# Fitting a minibinder to a CopG family protein

The binder covers a largely helical surface, where leucines, isoleucines and valines lie among charged side chains. That surface belongs to our target, a CopG family ribbon-helix-helix protein from the TACK group.

Target: MGRYATASAKVRRELLDEARRLNINISELIRSALEDEVRKRRLMLLEERLRAKKAILEKIDVNDVVRLIREDREAR

Starting three-helix binder: SMSKLMQAVWAAQKYVVAKADEIADEAKSEEEAKRKLDKLRKDLFKALDKLAKRFPEIPPEVIQFMRNRIEDILNQKFDYWKDENQ

Predicted starting complex, target first:
């Protein structure tokens, strides 16, 4: 098999019909959702491995981390 | 439930995906896509270096996890771009 594979799920016919009427890109939606779920599950596994360091994990401000990454990329 | 640090890593991943998507959507050639994704990678790694220095209490495993996720996201986006346009 090549680099890609097909995943499928049965859905209610009326849901599929409505998704098509709304011009939803079903393949992209499925891909994005699966990627997000895999990424979330990987992160949960990392957190479990770091459980002994839980106190450190709670001290860090989410907004500071995100802001620092964004500001460094878009520095003037 | 995720800790605040893991929430921040999640948000950073979403940011990387969004920027990679913007580059992929706008790129008109393989060279442009590679160049812009490589520049994004370098910028993000510099930001991670600064993050590690600013917050030395972040376990090194988290910093390495973020590096690995950046590599995976950007490599997969570039590969997908090539398959869709070549």
């Amino acid at each position: 098999m090549g680099r890609y594979a097909t995943a499928s799920a049965k859905v209610r016919r009326e849901l599929l019909d409505e998704a098509r009427r709304l011009n939803i890109n079903i393949s992209e939606l499925i891909r994005s959702a699966l990627e997000d779920e895999v990424r979330k599950r990987r992160l949960m596994l990392l957190e479990e491995r770091l459980r002994a360091k839980k106190a450190i994990l709670e001290k860090i401000d989410v907004n500071d981390v995100v802001r620092l990454i964004r500001e460094d990329r878009e520095a003037r | 439930s995720m800790s605040k640090l893991m929430q921040a890593v999640w948000a950073a991943q979403k940011y990387v995906v969004a920027k990679a998507d913007e580059i992929a959507d706008e790129a008109k050639s393989e060279e442009e896509a590679k160049r812009k994704l490589d520049k994004l990678r370098k910028d993000l790694f510099k930001a991670l270096d600064k993050l590690a220095k600013r917050f030395p209490e972040i376990p090194p495993e988290v910093i390495q996890f973020m590096r690995n996720r950046i590599e995976d996201i950007l490599n997969q986006k570039f590969d997908y771009w090539k398959d869709e346009n070549q």

Every verdict on binding comes from a prediction, and the structures too are computed, not measured. We compare each mutant with the parent, the best design so far, which only an improvement replaces. Residues are the binder's unless marked as the target's.

## 1. L40E and R54H

Problem: Could L40E and R54H, in helix 2, weaken the interaction?

Solution: Unlikely; predicted binding stays similar. E40 trades packing against target R73 for a salt bridge, while H54, like the arginine, rests on target L68.

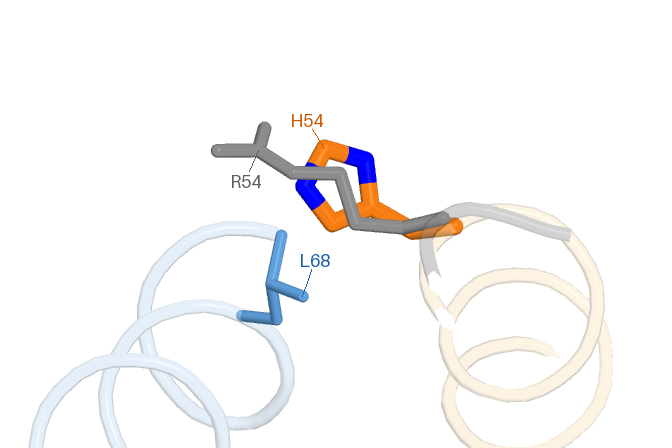
R54H beside target L68, with the old side chain gray, the new orange and target residues blue. Each close-up shows one of several predicted models, with close polar atoms joined by dashes; the text follows the consensus of the predictions, so the two can differ.

## 2. D83Y

Problem: Does D83Y, in helix 3, strengthen the binder's hold?

Solution: Yes, predicted binding strengthens, and we keep the mutation. Position 83 loses its hydrogen bond to target Y4 but still packs there, now joined by Y80. Clustered aromatic rings plausibly repay the loss.

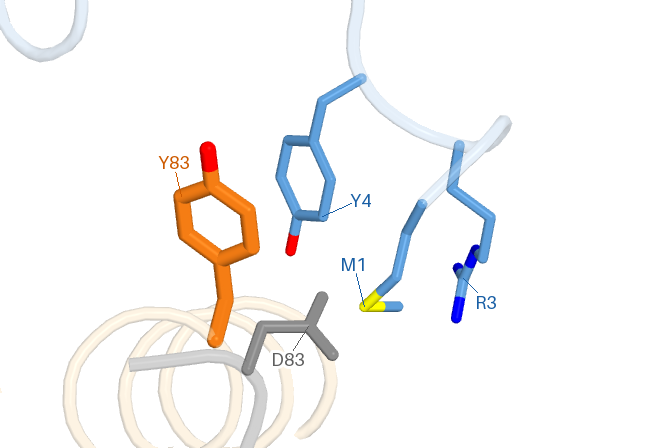
D83Y beside target M1, R3 and Y4.

## 3. L5F and D43F

Problem: True or false: L5F in helix 1 with D43F in helix 2 changes binding very little.

Solution: True, as modelled. F5 reaches target L57 as well as I60, and F43 settles against target I69 and D72, yet the extra contact brings no clear benefit.

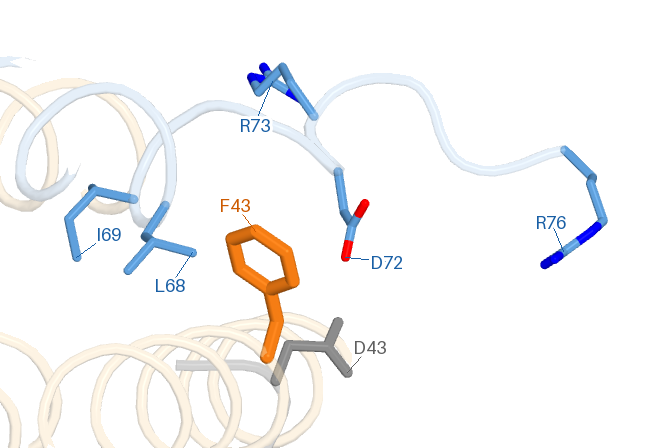
D43F near target I69, D72 and R73.

## 4. Q13K and E57D

Problem: Frankly, are Q13K in helix 1 and E57D in the loop bad news?

Solution: Yes, predicted binding suffers badly, and no reliable complex emerges. The parent's Q13 grazes target R39, and E57 lies against target I60. Lysine might repel that arginine, but neither mutation is tested alone.

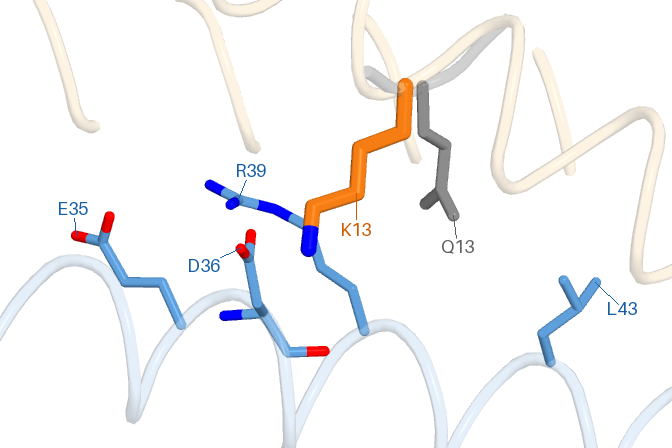
Q13K laid onto the parent's pose, near target D36, R39 and L43.

## 5. F55N and E57G

Problem: Could the loop mutations F55N and E57G weaken the interaction?

Solution: Unlikely; they are expected to strengthen it, and both carry forward. Where F55 leans on target D64, N55 hydrogen-bonds to it and to the backbone of target D61. G57 largely lets go of target I60. An amide probably suits this acidic spot, though glycine's flexibility may also contribute.

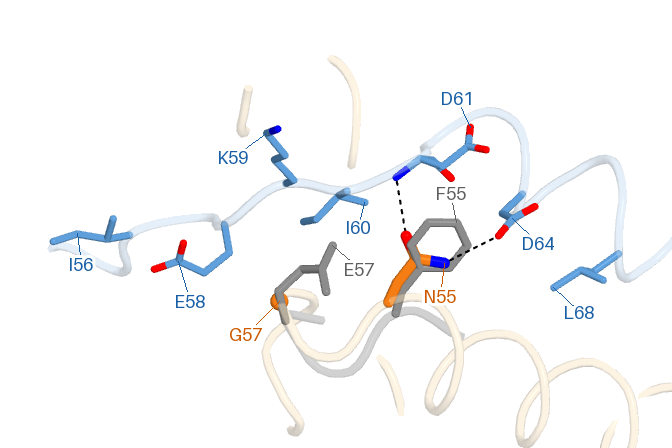
F55N and E57G near target I60, D61 and D64.

## 6. L5F and I58Y

Problem: Does L5F with the loop mutation I58Y tighten the hold?

Solution: No, computed binding is far weaker. F5 spreads from target L57 to several more residues and Y58 stays on target I60, but N55 loses its backbone hydrogen bond and L51 leaves target V65. Since mutant 3 tolerates L5F, crowding by tyrosine, or by both rings together, seems likely.

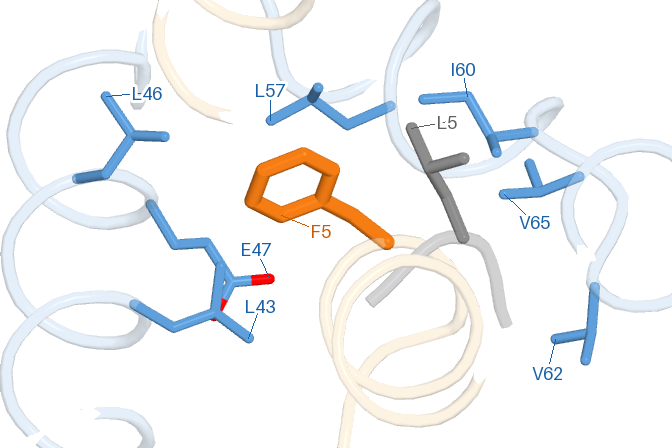
L5F among target L43, L46, L57 and I60.

## 7. D43E and I73K

Problem: True or false: D43E with I73K, in helix 3, makes little difference.

Solution: False; predicted binding deteriorates sharply, leaving the binder's placement uncertain. In the parent, D43 only brushes target R73, and I73 target R39. A lysine near the latter arginine may be repelled.

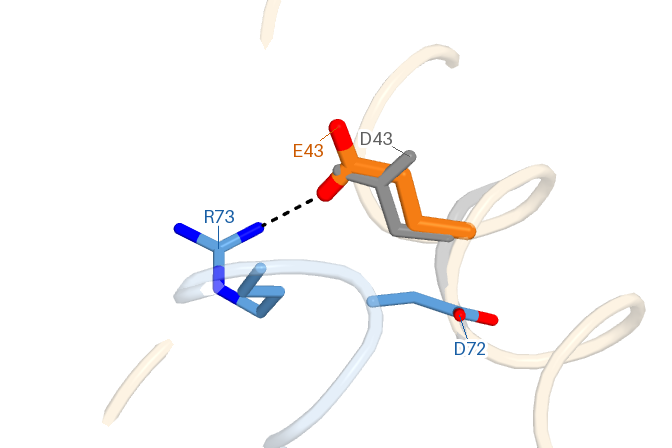
D43E beside target D72 and R73.

## 8. L44T and A47Y

Problem: Do L44T and A47Y, in helix 2, spell trouble?

Solution: No, the prediction is neutral. T44 loses a faint contact with target I69, while position 47 shifts from that residue to target L68 and D72. Gains and losses may cancel.

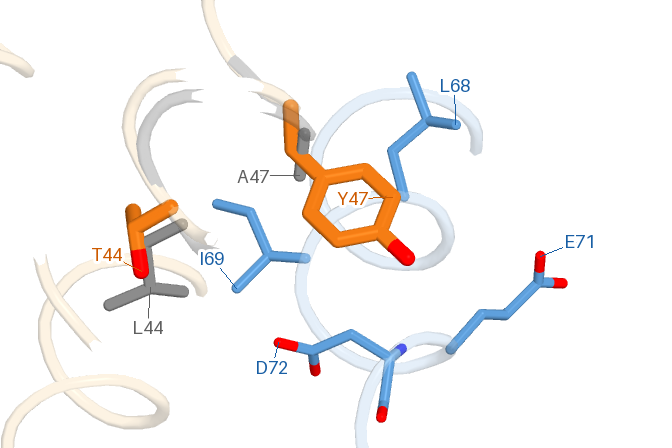
A47Y and L44T near target L68, I69 and D72.

## 9. K4A, D43R and I70F

Problem: Could K4A, D43R and I70F, one in each helix, weaken the interaction?

Solution: Unlikely; modelled binding improves, and all three join the parent. A4 keeps the contact with target V62, and R43 only skims the surface. F70 reaches target I69, whereas isoleucine makes no lasting contact. That hydrophobic gain is a plausible cause, though it is not isolated.

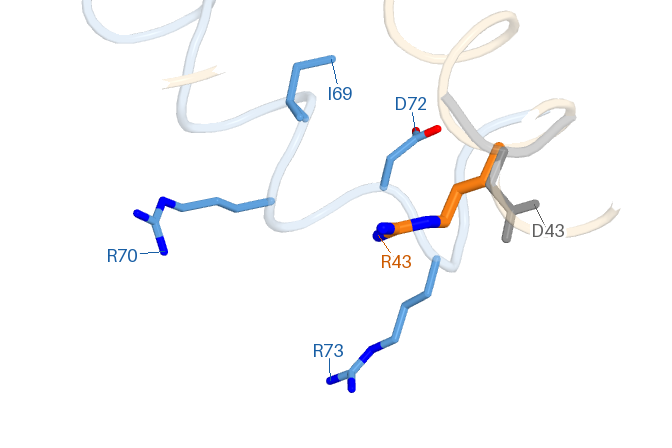
D43R near target I69, R70 and R73.

## 10. L5R, A11L and F65Y

Problem: Do L5R and A11L in helix 1, with F65Y in helix 3, strengthen the hold?

Solution: No, predicted binding is much weaker, with no trustworthy arrangement to inspect. In the parent, L5 meets target L57, A11 grazes target V66, and F65 sits against target R42, L43 and L46. Added charge, bulk or polarity could each upset these mostly greasy contacts.

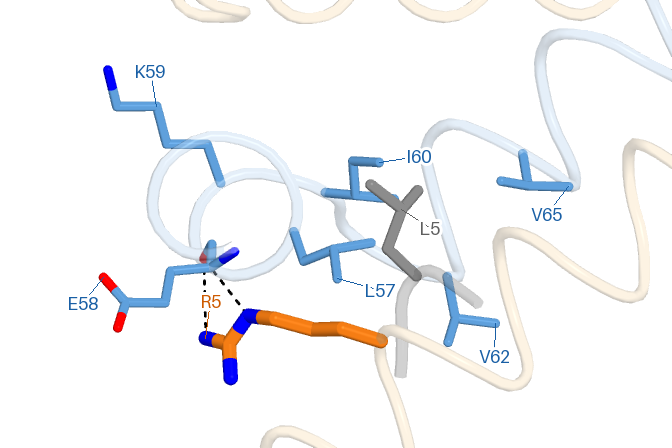
L5R near target L57, I60 and V62.

## 11. L51T

Problem: True or false: L51T, in helix 2, hardly alters binding.

Solution: True, by prediction. Leucine touches target D64, V65 and L68, while threonine retains only the valine, suggesting that this side chain's other contacts are dispensable.

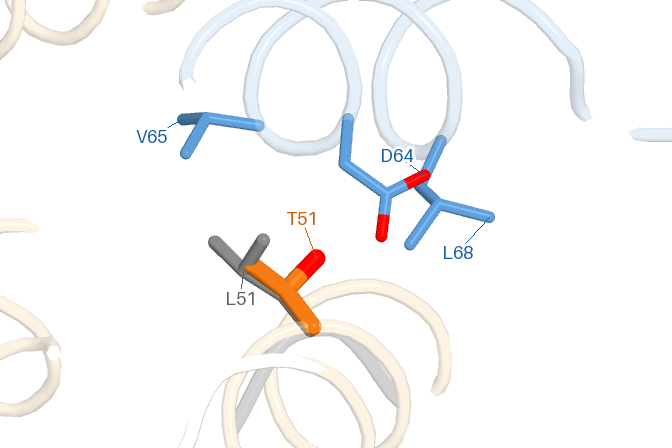
L51T beside target D64, V65 and L68.

## 12. S3I and A8K

Problem: Honestly, are S3I and A8K, in helix 1, bad for binding?

Solution: Yes, computed binding falls steeply. Position 3 remains peripheral, while K8 extends beyond alanine's partner, target V65, to target V62. R54 loses its salt bridge to target D64, and E61 leaves target L50. A long, charged side chain against valines may push the proteins apart.

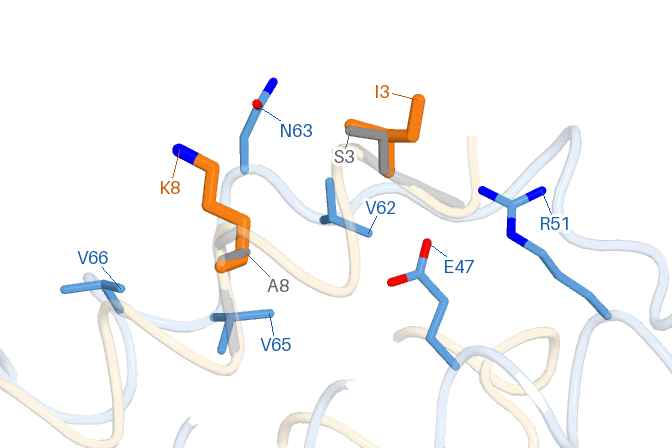
A8K and S3I near target R51, V62 and V65.

## 13. R43I, I58F and D79L

Problem: Could R43I, I58F and D79L weaken the interaction?

Solution: Yes, they are predicted to. I43 gains target E74, and F58 adds target V65 to its contact with target I60. However, leucine at 79, in helix 3, cannot keep the salt bridge to target R3. That loss or a crowded loop could be responsible.

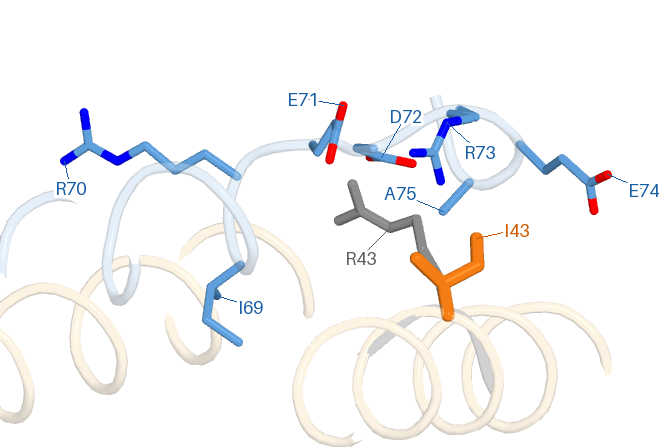
R43I near target I69, R70 and E74.

## 14. L48V and N55Y

Problem: Does L48V in helix 2, with N55Y, improve the grip?

Solution: No, modelled binding weakens. The shorter V48 scarcely reaches target I69. Y55 still hydrogen-bonds to target D64 but misses the backbone of target D61. As in mutant 5, asparagine seems preferable to a ring here.

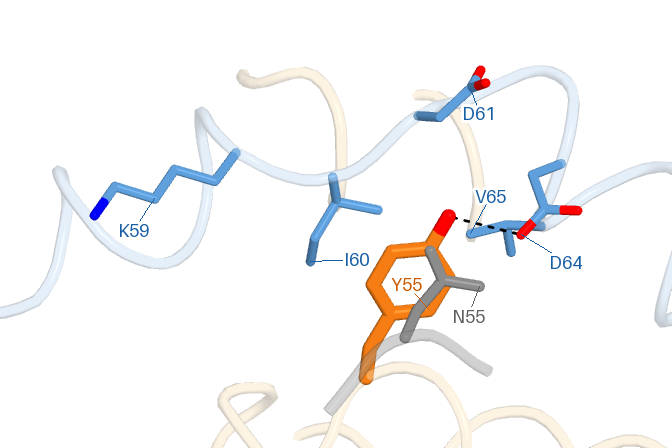
N55Y beside target I60, D61 and D64.

## 15. V9P

Problem: True or false: V9P, in helix 1, leaves binding much the same.

Solution: False; predicted binding drops greatly, and no convincing complex forms. The parent's valine nestles against target L43. Proline lacks the backbone hydrogen a helix needs and probably distorts this one.

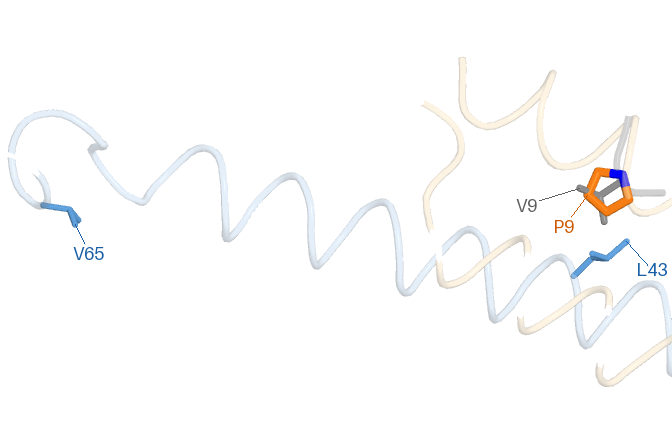
V9P near target L43 and V65.

## 16. M2Y, R54V and M66F

Problem: Are M2Y, R54V and M66F, one per helix, bad news?

Solution: Yes, binding is expected to suffer heavily. Y2 gains a hydrogen bond to the backbone of target K54 but abandons target E47, L50 and R51. V54 forfeits the salt bridge to target D64 and contact with target L68. F66, like methionine, touches target V65, so the other two mutations look more suspect.

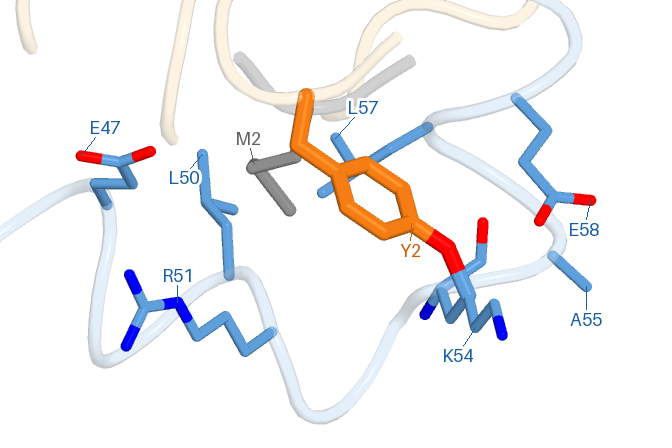
M2Y near target L50, K54 and L57.

## What this target wants

Mutant 9 is best overall, carrying K4A, D43R, F55N, E57G, I70F and D83Y. Its interface is confidently modelled, and its predicted binding is far better than the starting design's.

Final binder: SMSALMQAVWAAQKYVVAKADEIADEAKSEEEAKRKLDKLRKRLFKALDKLAKRNPGIPPEVIQFMRNRFEDILNQKFDYWKYENQ

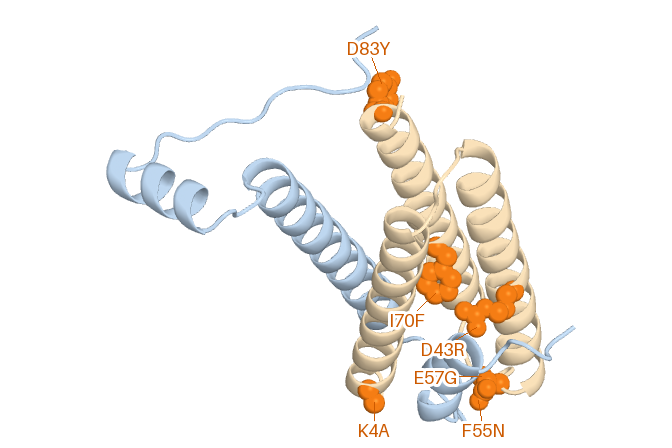
The final complex, target pale blue and binder pale orange, with mutated side chains as orange spheres.

The predictions favor a hydrophobic center: M6, V9, W10 and F65 around target L43, M2 and L5 on target L57, and Y15, L48 and F70 on target I69. Around it, they favor tyrosine at 83 against target Y4 and a small hydrogen-bonding side chain at 55 for target D61 and D64. The best design also keeps salt bridges from R54, E61, D72 and D79 to target D64, K53, R42 and R3, respectively.

They disfavor proline at 9. More tentatively, because these mutations come with others, they argue against positive charge at 5, 8, 13 and 73, aromatic rings at 2, 55 and 58, and giving up the salt bridges at 54 and 79.